# Mutations in a minibinder designed against a DUF488 family protein

The starting design was a helical minibinder of 91 residues, set against a DUF488 family protein from Bacillota. Every structure and effect on binding described here came from a model that predicts complexes and scores their interfaces, and none was measured.

Target sequence: MNSTNGSNAVVITGSVSSIRSIDCDEIWQITRGGPDVGDAARVFAFAPSPALFQEYRNHWRQKDPEEWWGLYVRQFREELHSQEVEIAVEKLHARVESGRTIALVCFCKDSQYCHRSLVAEFLKDRGFIVEEHQSPRPIDSGIAQVTMFV

Starting binder sequence: NENIYDLTKSEVLDMLEFFEDKIKYDDDKLAKKYGRAHIKSLKKALKESKSDNDYIDEYDYELLDELEYAYDFFEDNFKEYLEEWFERKRQ

Predicted starting complex, target first:
Amino acid sequence: MNSTNGSNAVVITGSVSSIRSIDCDEIWQITRGGPDVGDAARVFAFAPSPALFQEYRNHWRQKDPEEWWGLYVRQFREELHSQEVEIAVEKLHARVESGRTIALVCFCKDSQYCHRSLVAEFLKDRGFIVEEHQSPRPIDSGIAQVTMFV
Amino acid sequence: NENIYDLTKSEVLDMLEFFEDKIKYDDDKLAKKYGRAHIKSLKKALKESKSDNDYIDEYDYELLDELEYAYDFFEDNFKEYLEEWFERKRQ
């Protein structure tokens, strides 16, 4: 296999809910919980540990993210220092080098307070080109100003 | 007008059966597969709920998670079906 002047790896991060608009060859689901979605590979190496997931689910998700995100970031970044992650990165690299576009997906709609943004930063530091998927806005059905929280 | 957190377990099940019927003719095979996975997972969570009544307990985090995951998916991918169901429920 000859090594030519290289393109950097191309990886997409996004939400499972945007699956119709993500153009990729493989989907890697990086979640601890939720349904197994179709043919996606479940990649726990890029998911929060069970302990971190439990802390978020039971104590933090009802609070303003500004109250807990810093703690989450610190812990999750520590979790990325594992052999399991190293192996997953090697597999990801091999796929991208073979010309495949890989999407890493989780359930959060917004990446701002989501572990997939931390994975994206980590992979960029490792030389991957990583872009967060920009989904089209849903077609407005004429229902405006409806708050879904009440 | 649409608030999924006010739905009873019976209403959520009805909504899921409606979605199953609607999505089977959609031409996006991947979206259908993901939609069915969400439906199956939420139905399982409904069955495993320990509540004695049809009320969804606000502290049933596993059921609420599955409800939110499925709702977000259908809102983004099958919004017309979701809106149709809520319209029928109001009548």

The binder lay with its second and third helices across a surface made largely of loops. On helix 2, Tyr34 rested against the target's Val16, Ile19 and Val37, His38 met Pro35 and Phe107, and Lys33 paired with Asp39. On helix 3, Tyr69 covered the target's Gly34 and Phe107, while Asp65 formed salt bridges with Arg57 and Arg61, and Glu75 and Asp76 with Lys109. In the loop before helix 2, Asp26 and Asp28 both paired with the target's Arg20.

1. Leu64Met, in helix 3, was predicted to strengthen binding. The leucine had made no lasting contact with the target, whereas the methionine just reached the target's Arg61. A longer, unbranched side chain may adapt more easily to the aliphatic stem of an arginine, although so light a contact explained the gain only in part. The variant became the running best.

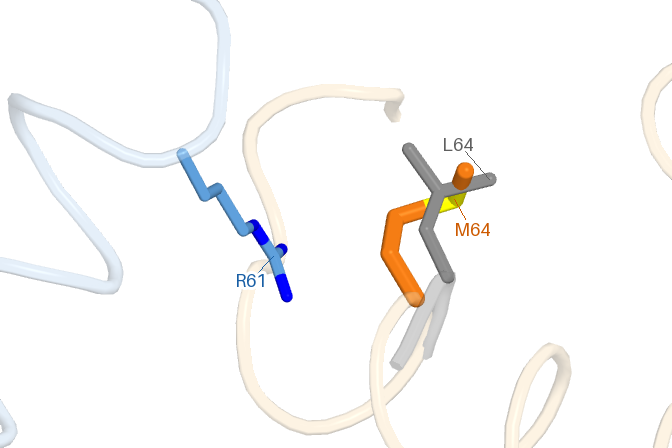
Leu64Met and target Arg61, with the old side chain in gray, the new one in orange and the target residue in blue. The close-ups each come from a single predicted structure, whose polar contacts are dashed; a bond that most other predictions lack is treated as absent in the text.

2. Ala31Ile/Tyr61Ala was far superior to the running best by the score. In helix 2, isoleucine lay against target Arg20 as alanine had, with more hydrocarbon to offer. In helix 3, the tyrosine had touched target Arg57 and Asn58, and its small replacement kept only Arg57. The binder shifted, giving up the Asp26 salt bridge to target Arg20 and the contacts of Lys33 and Ala37 with target Val37. Adding bulk at one site and removing it at another may have seated the helices better, but neither mutation was tested alone. Both were carried forward.

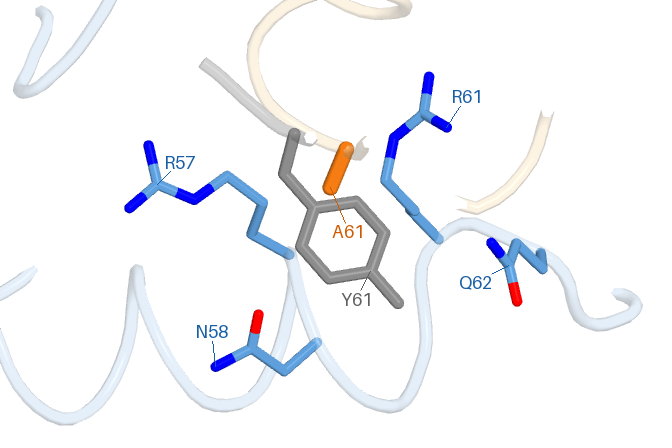
Tyr61Ala with target Arg57, Asn58, Arg61 and Gln62.

3. Ser51Asn, in the loop between helices 2 and 3, was predicted to weaken binding. Neither residue held a contact with the target. Elsewhere, binder Asp26 and Ala37 regained target Arg20 and Val37, respectively, while binder Leu30 drew away from Ile19. These indirect changes did not clearly explain the result, and serine stayed.

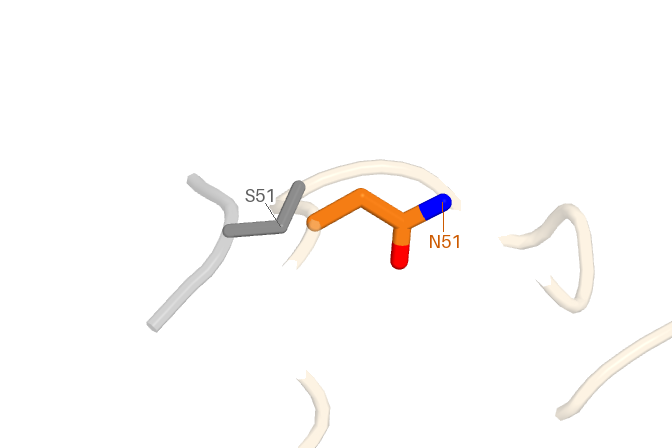
Ser51Asn, with no target residue near enough to be drawn.

4. With Tyr69Asn, in helix 3, predicted binding weakened greatly. The tyrosine had spanned target Gly34 and Phe107, but asparagine reached only Phe107. The binder moved, bringing His38 against that same ring and exchanging Asp28 for Asp26 as the partner of target Arg20. A polar amide is costly to remove from water, and it probably made a poor neighbor for the phenylalanine. The mutation was dropped.

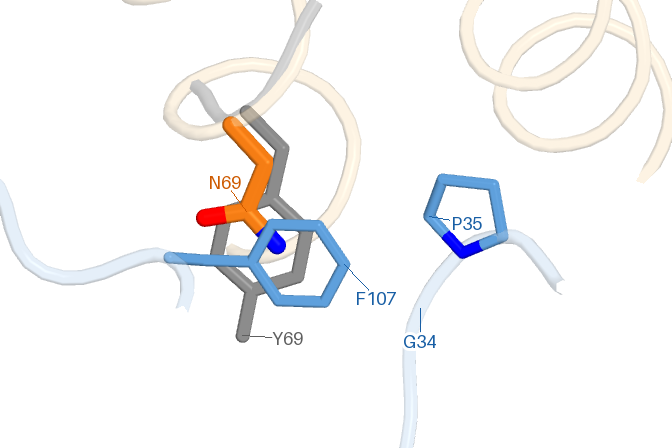
Tyr69Asn with target Gly34, Pro35 and Phe107.

5. Tyr34Ile/Asp76Glu proved superior by the score. In helix 2, the tyrosine had contacted target Val16, Ile19 and Val37 and hydrogen-bonded to the Val37 backbone; isoleucine kept just the packing against Val37. In helix 3, glutamate stayed against target Ser17 but lacked the aspartate's hydrogen bond to it and its salt bridge to Lys109.

Nearby, binder Lys33 gained target Gly38, His38 gained Phe107, and Asp26 replaced Asp28 at Arg20, while Leu30 loosened from Ile19. The mutated residues thus made fewer contacts themselves, and the benefit may have come from how their neighbors settled. Both mutations joined the running best, their separate contributions unknown.

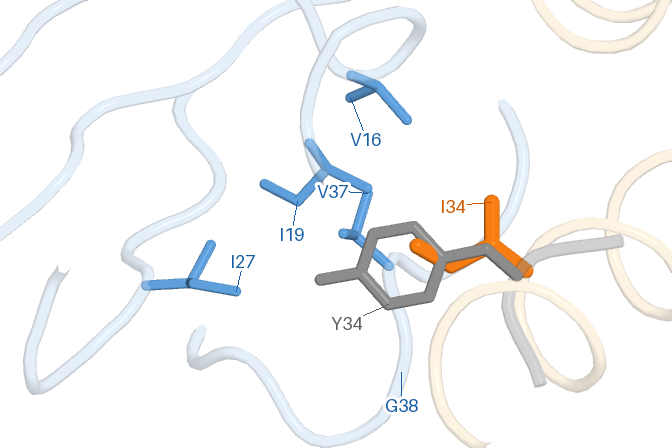
Tyr34Ile with target Val16, Ile19, Ile27, Val37 and Gly38.

6. Leu30Phe/Glu58Gln left predicted binding essentially unchanged. In helix 2, phenylalanine lay against target Ile19 and Ile27, which leucine had only grazed, and binder Asp28 recovered its salt bridge to Arg20. At loop position 58, however, a backbone hydrogen bond to target Gln62 faded to a marginal contact. The effects may have cancelled, or each may have been small. Neither mutation was kept.

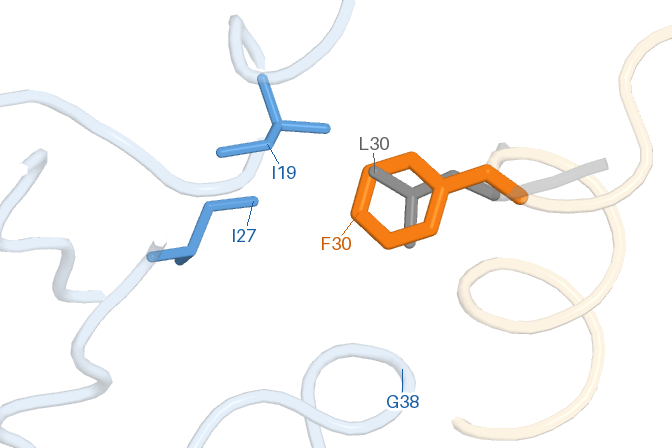
Leu30Phe with target Ile19, Ile27 and Gly38.

7. Met64Asp was inferior to the running best by the score. The backbone of Met64 had by now formed a hydrogen bond to target Arg61. Aspartate instead packed against that arginine and made a salt bridge with it, but binder Glu68 lost its own bridge to the same residue. With Asp65 and Glu68 already close by, another carboxylate probably competed for the positive charge and crowded like charges on helix 3. A renewed pairing of binder Asp28 with target Arg20 did not compensate, and methionine remained.

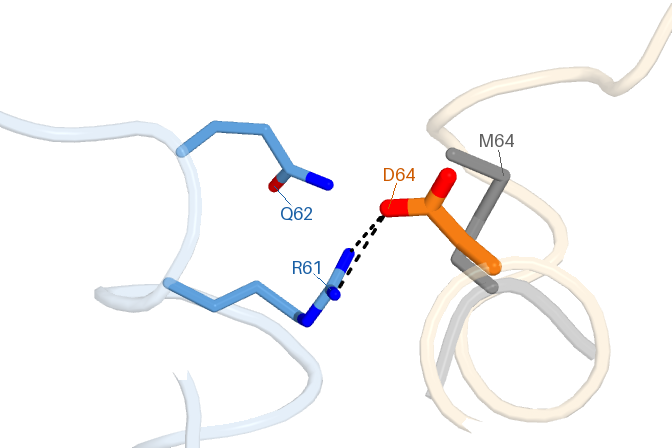
Met64Asp with target Arg61 and Gln62.

8. Asp72Asn, in helix 3, made no appreciable difference to the score. Both side chains lay against target Lys109 without a salt bridge, which suggested that this contact did not depend on a negative charge. Binder Lys79 also came near the like-charged target Arg137, with no evident net cost. The running best kept its aspartate.

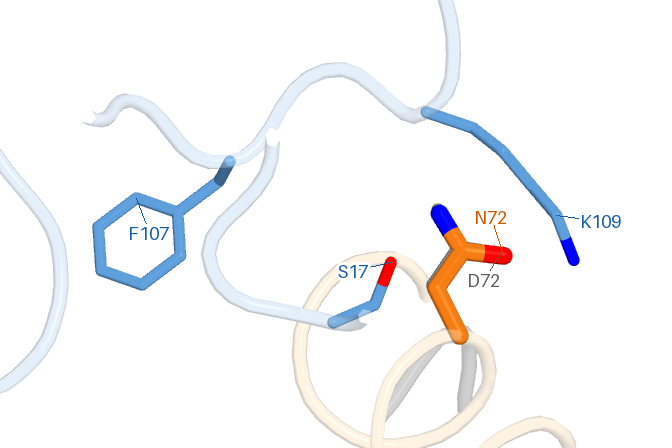
Asp72Asn with target Ser17, Phe107 and Lys109.

9. Ala37Val/Glu66Asp was predicted to weaken binding markedly. In helix 2, alanine had skimmed target Pro35 and Asp36, whereas valine pressed against Pro35. Position 66, in helix 3, stayed at the fringe of target Gly34 and Pro35. Binder Ile34 gained target Ile19, but His38 lost Pro35, Tyr59 lost Gln62 and Glu62 lost Arg57. The branched valine may have propped the binder away from the target, and both new residues favor helices less than those they replaced. The pair was discarded without either being singled out.

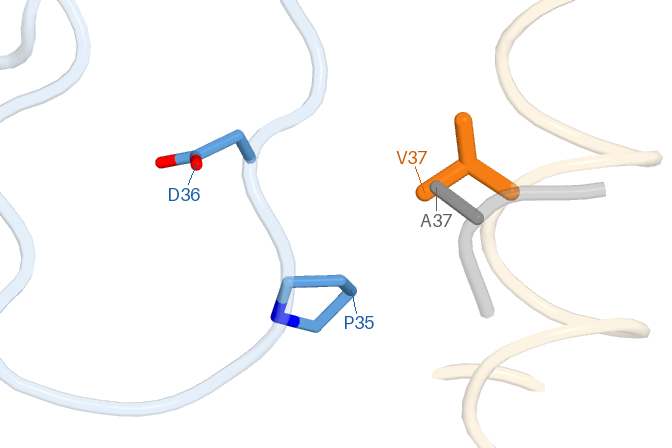
Ala37Val with target Pro35 and Asp36.

10. Asp28Ser/Glu68Asn scored about level with the running best. Loop residue 28 only brushed target Arg20, whether aspartate or serine. In helix 3, asparagine gave up the glutamate's salt bridge to target Arg61, and the backbone hydrogen bond from binder Met64 to that arginine also disappeared. These interactions seemed dispensable here, perhaps because binder Asp65 still engaged Arg61. The variant was not adopted.

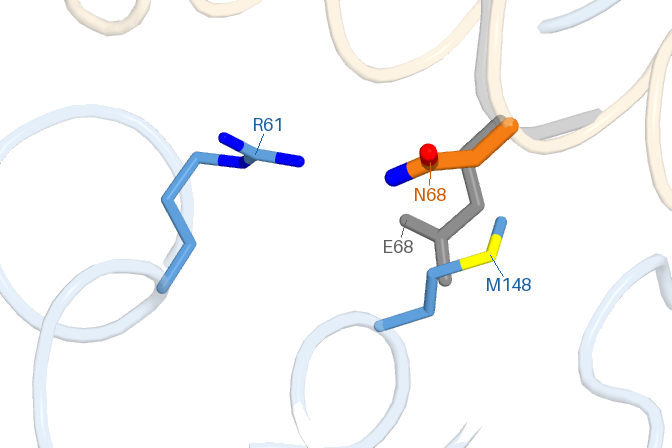
Glu68Asn with target Arg61 and Met148.

11. Asp28Gly/Ile34Tyr was far inferior by the score. Beforehand, binder Asp28 had lightly touched target Arg20 and Ile34 had rested on Val37. Afterwards the binder could not be placed reliably, so there were no new contacts to interpret. Tyrosine had been accommodated at position 34 in earlier designs, which raised the possibility that glycine made the loop too flexible, although the returning ring may also have contributed. Both mutations were set aside.

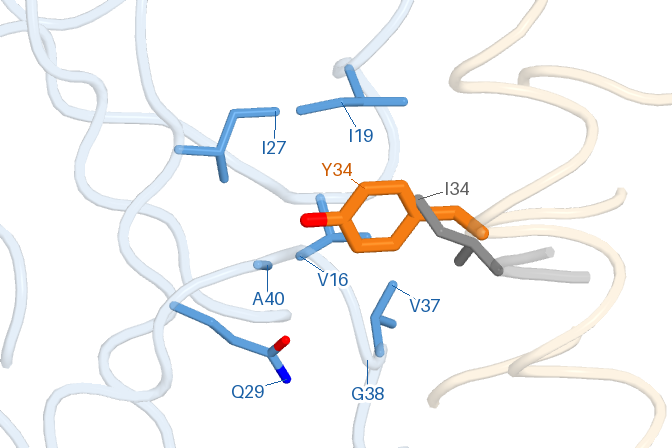
Ile34Tyr with target residues including Val16, Ile19, Ile27 and Val37.

12. For His38Phe/Lys79Tyr, the prediction was much weaker binding. In helix 2, phenylalanine kept the histidine's contacts with target Pro35 and Phe107 and added Val16. Position 79, in helix 4, had no persistent partner before or after. Binder Asp28 took over from Asp26 at target Arg20, Tyr59 left Gln62, and Met64 lost its hydrogen bond to Arg61. The larger ring may have gained local packing at the expense of the wider fit, but an effect of Tyr79 could not be excluded. The running best stood.

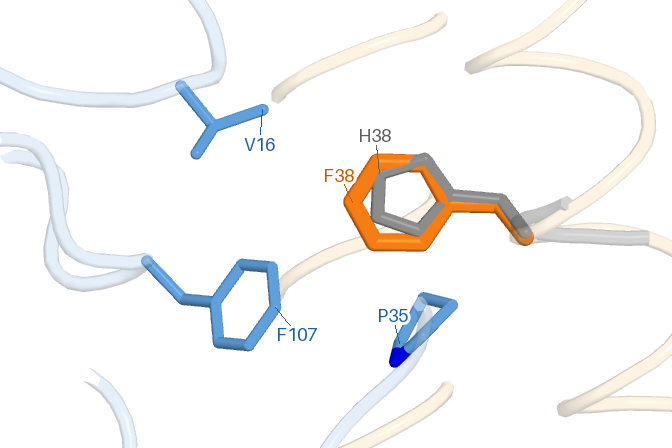
His38Phe with target Val16, Pro35 and Phe107.

13. Asp28Phe/Leu30Tyr was predicted to weaken binding substantially. Both original residues had made only glancing contacts. Phe28 now lay on target Arg20, while Tyr30 met Ile19, Ile27 and Asp39 and hydrogen-bonded to the last. Binder Ile34 gained target Val16 and Ile19, and Lys33 traded packing against Gly38 for a hydrogen bond to its backbone. However, the hydrogen bonds from binder Met64 to Arg61 and from Asn77 to Arg20 were lost. The added rings may have disturbed polar interactions worth more than the new packing, and neither was retained.

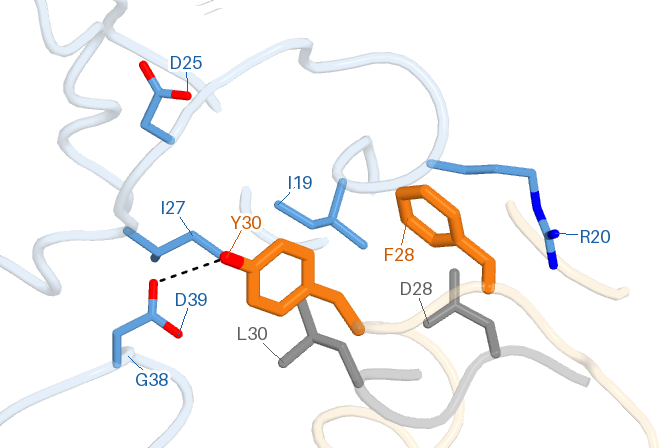
Leu30Tyr and Asp28Phe with target residues including Ile19, Arg20, Ile27 and Asp39.

14. By the score, Phe73Lys/Lys79Ala was greatly inferior. Phe73, in helix 3, had sat at the edge of target Val16 and Ser17, and Lys79 had had no stable target contact. The variant yielded no trustworthy placement, so contacts could not explain the result. One possibility was that a charge at position 73 suited neither the nearby valine nor the packing between the binder's own helices. The pair was rejected.

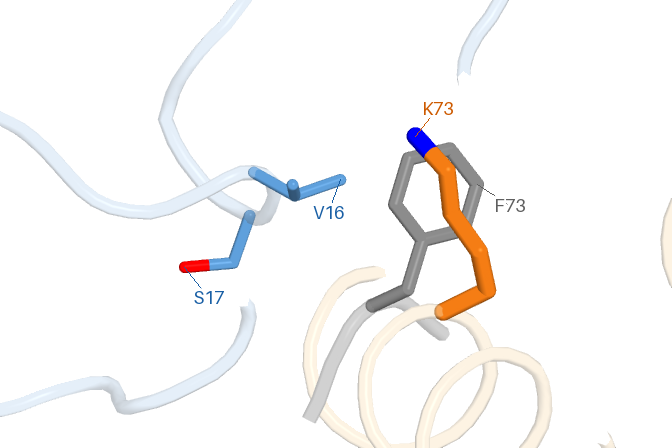
Phe73Lys with target Val16 and Ser17.

15. Tyr69Val was predicted to leave binding about as it was. Valine kept the contact with target Phe107 and lost Gly34, while binder Glu76 gained a hydrogen bond to target Ser135. Asparagine had lost the same Gly34 contact and fared far worse, albeit in an earlier design. The comparison suggested that a nonpolar surface facing Phe107 mattered more than aromaticity or reach. With no gain from the change, tyrosine stayed.

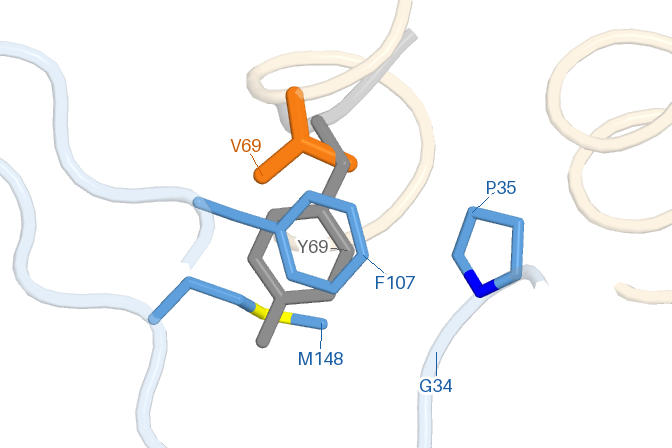
Tyr69Val with target Gly34, Pro35, Phe107 and Met148.

16. Asp26Tyr/Phe73Thr came out inferior by the score. At loop position 26, the salt bridge to target Arg20 became a hydrogen bond from a neutral residue. Threonine at 73 grazed target Val16 and Ser17 much as phenylalanine had, and binder Leu30 regained Ile19. Either the lost charge pair or the lost hydrophobic bulk in helix 3 could have been responsible. Neither mutation was carried forward.

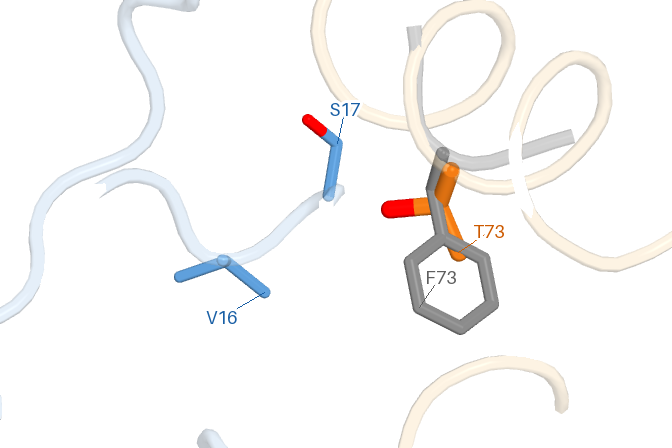
Phe73Thr with target Val16 and Ser17.

The best design overall was variant 5, which carried Ala31Ile/Tyr34Ile/Tyr61Ala/Leu64Met/Asp76Glu. It was far superior to the starting design by the score, and its interface was predicted with confidence.

Final binder sequence: NENIYDLTKSEVLDMLEFFEDKIKYDDDKLIKKIGRAHIKSLKKALKESKSDNDYIDEYDAELMDELEYAYDFFEENFKEYLEEWFERKRQ

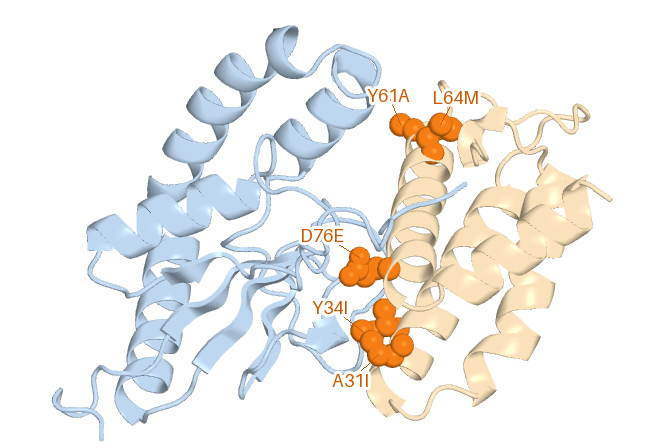
The final complex, with the target in pale blue, the binder in pale orange and side chains that differ from the start as orange spheres.

For this target, the predictions favored compact packing bordered by acidic side chains. On helix 2, that meant Ile31 against target Arg20, Ile34 against Val37, and His38 and Ser41 against Pro35. On helix 3, it meant a small Ala61 beside target Arg57, methionine at 64 beside Arg61, and tyrosine or valine at 69 facing Phe107. Around these, binder Asp26, Asp65 and Glu75 paired with target Arg20, with Arg57 and Arg61, and with Lys109, respectively. Binder Lys33 paired with Asp39, Glu76 lay on Ser17, and Asn77 hydrogen-bonded to Arg20 and the Ser17 backbone.

The predictions disfavored a polar amide at binder position 69, an extra acid at 64 and, for unclear reasons, asparagine at 51. On the weaker evidence of paired mutations, they also argued against more bulk at 37 or 38, glycine at 28, aromatic rings at both 28 and 30, and replacing Asp26 or Phe73. Added local contact often accompanied weaker predicted binding, so the favored side chains appeared to be those that let both helices sit well together.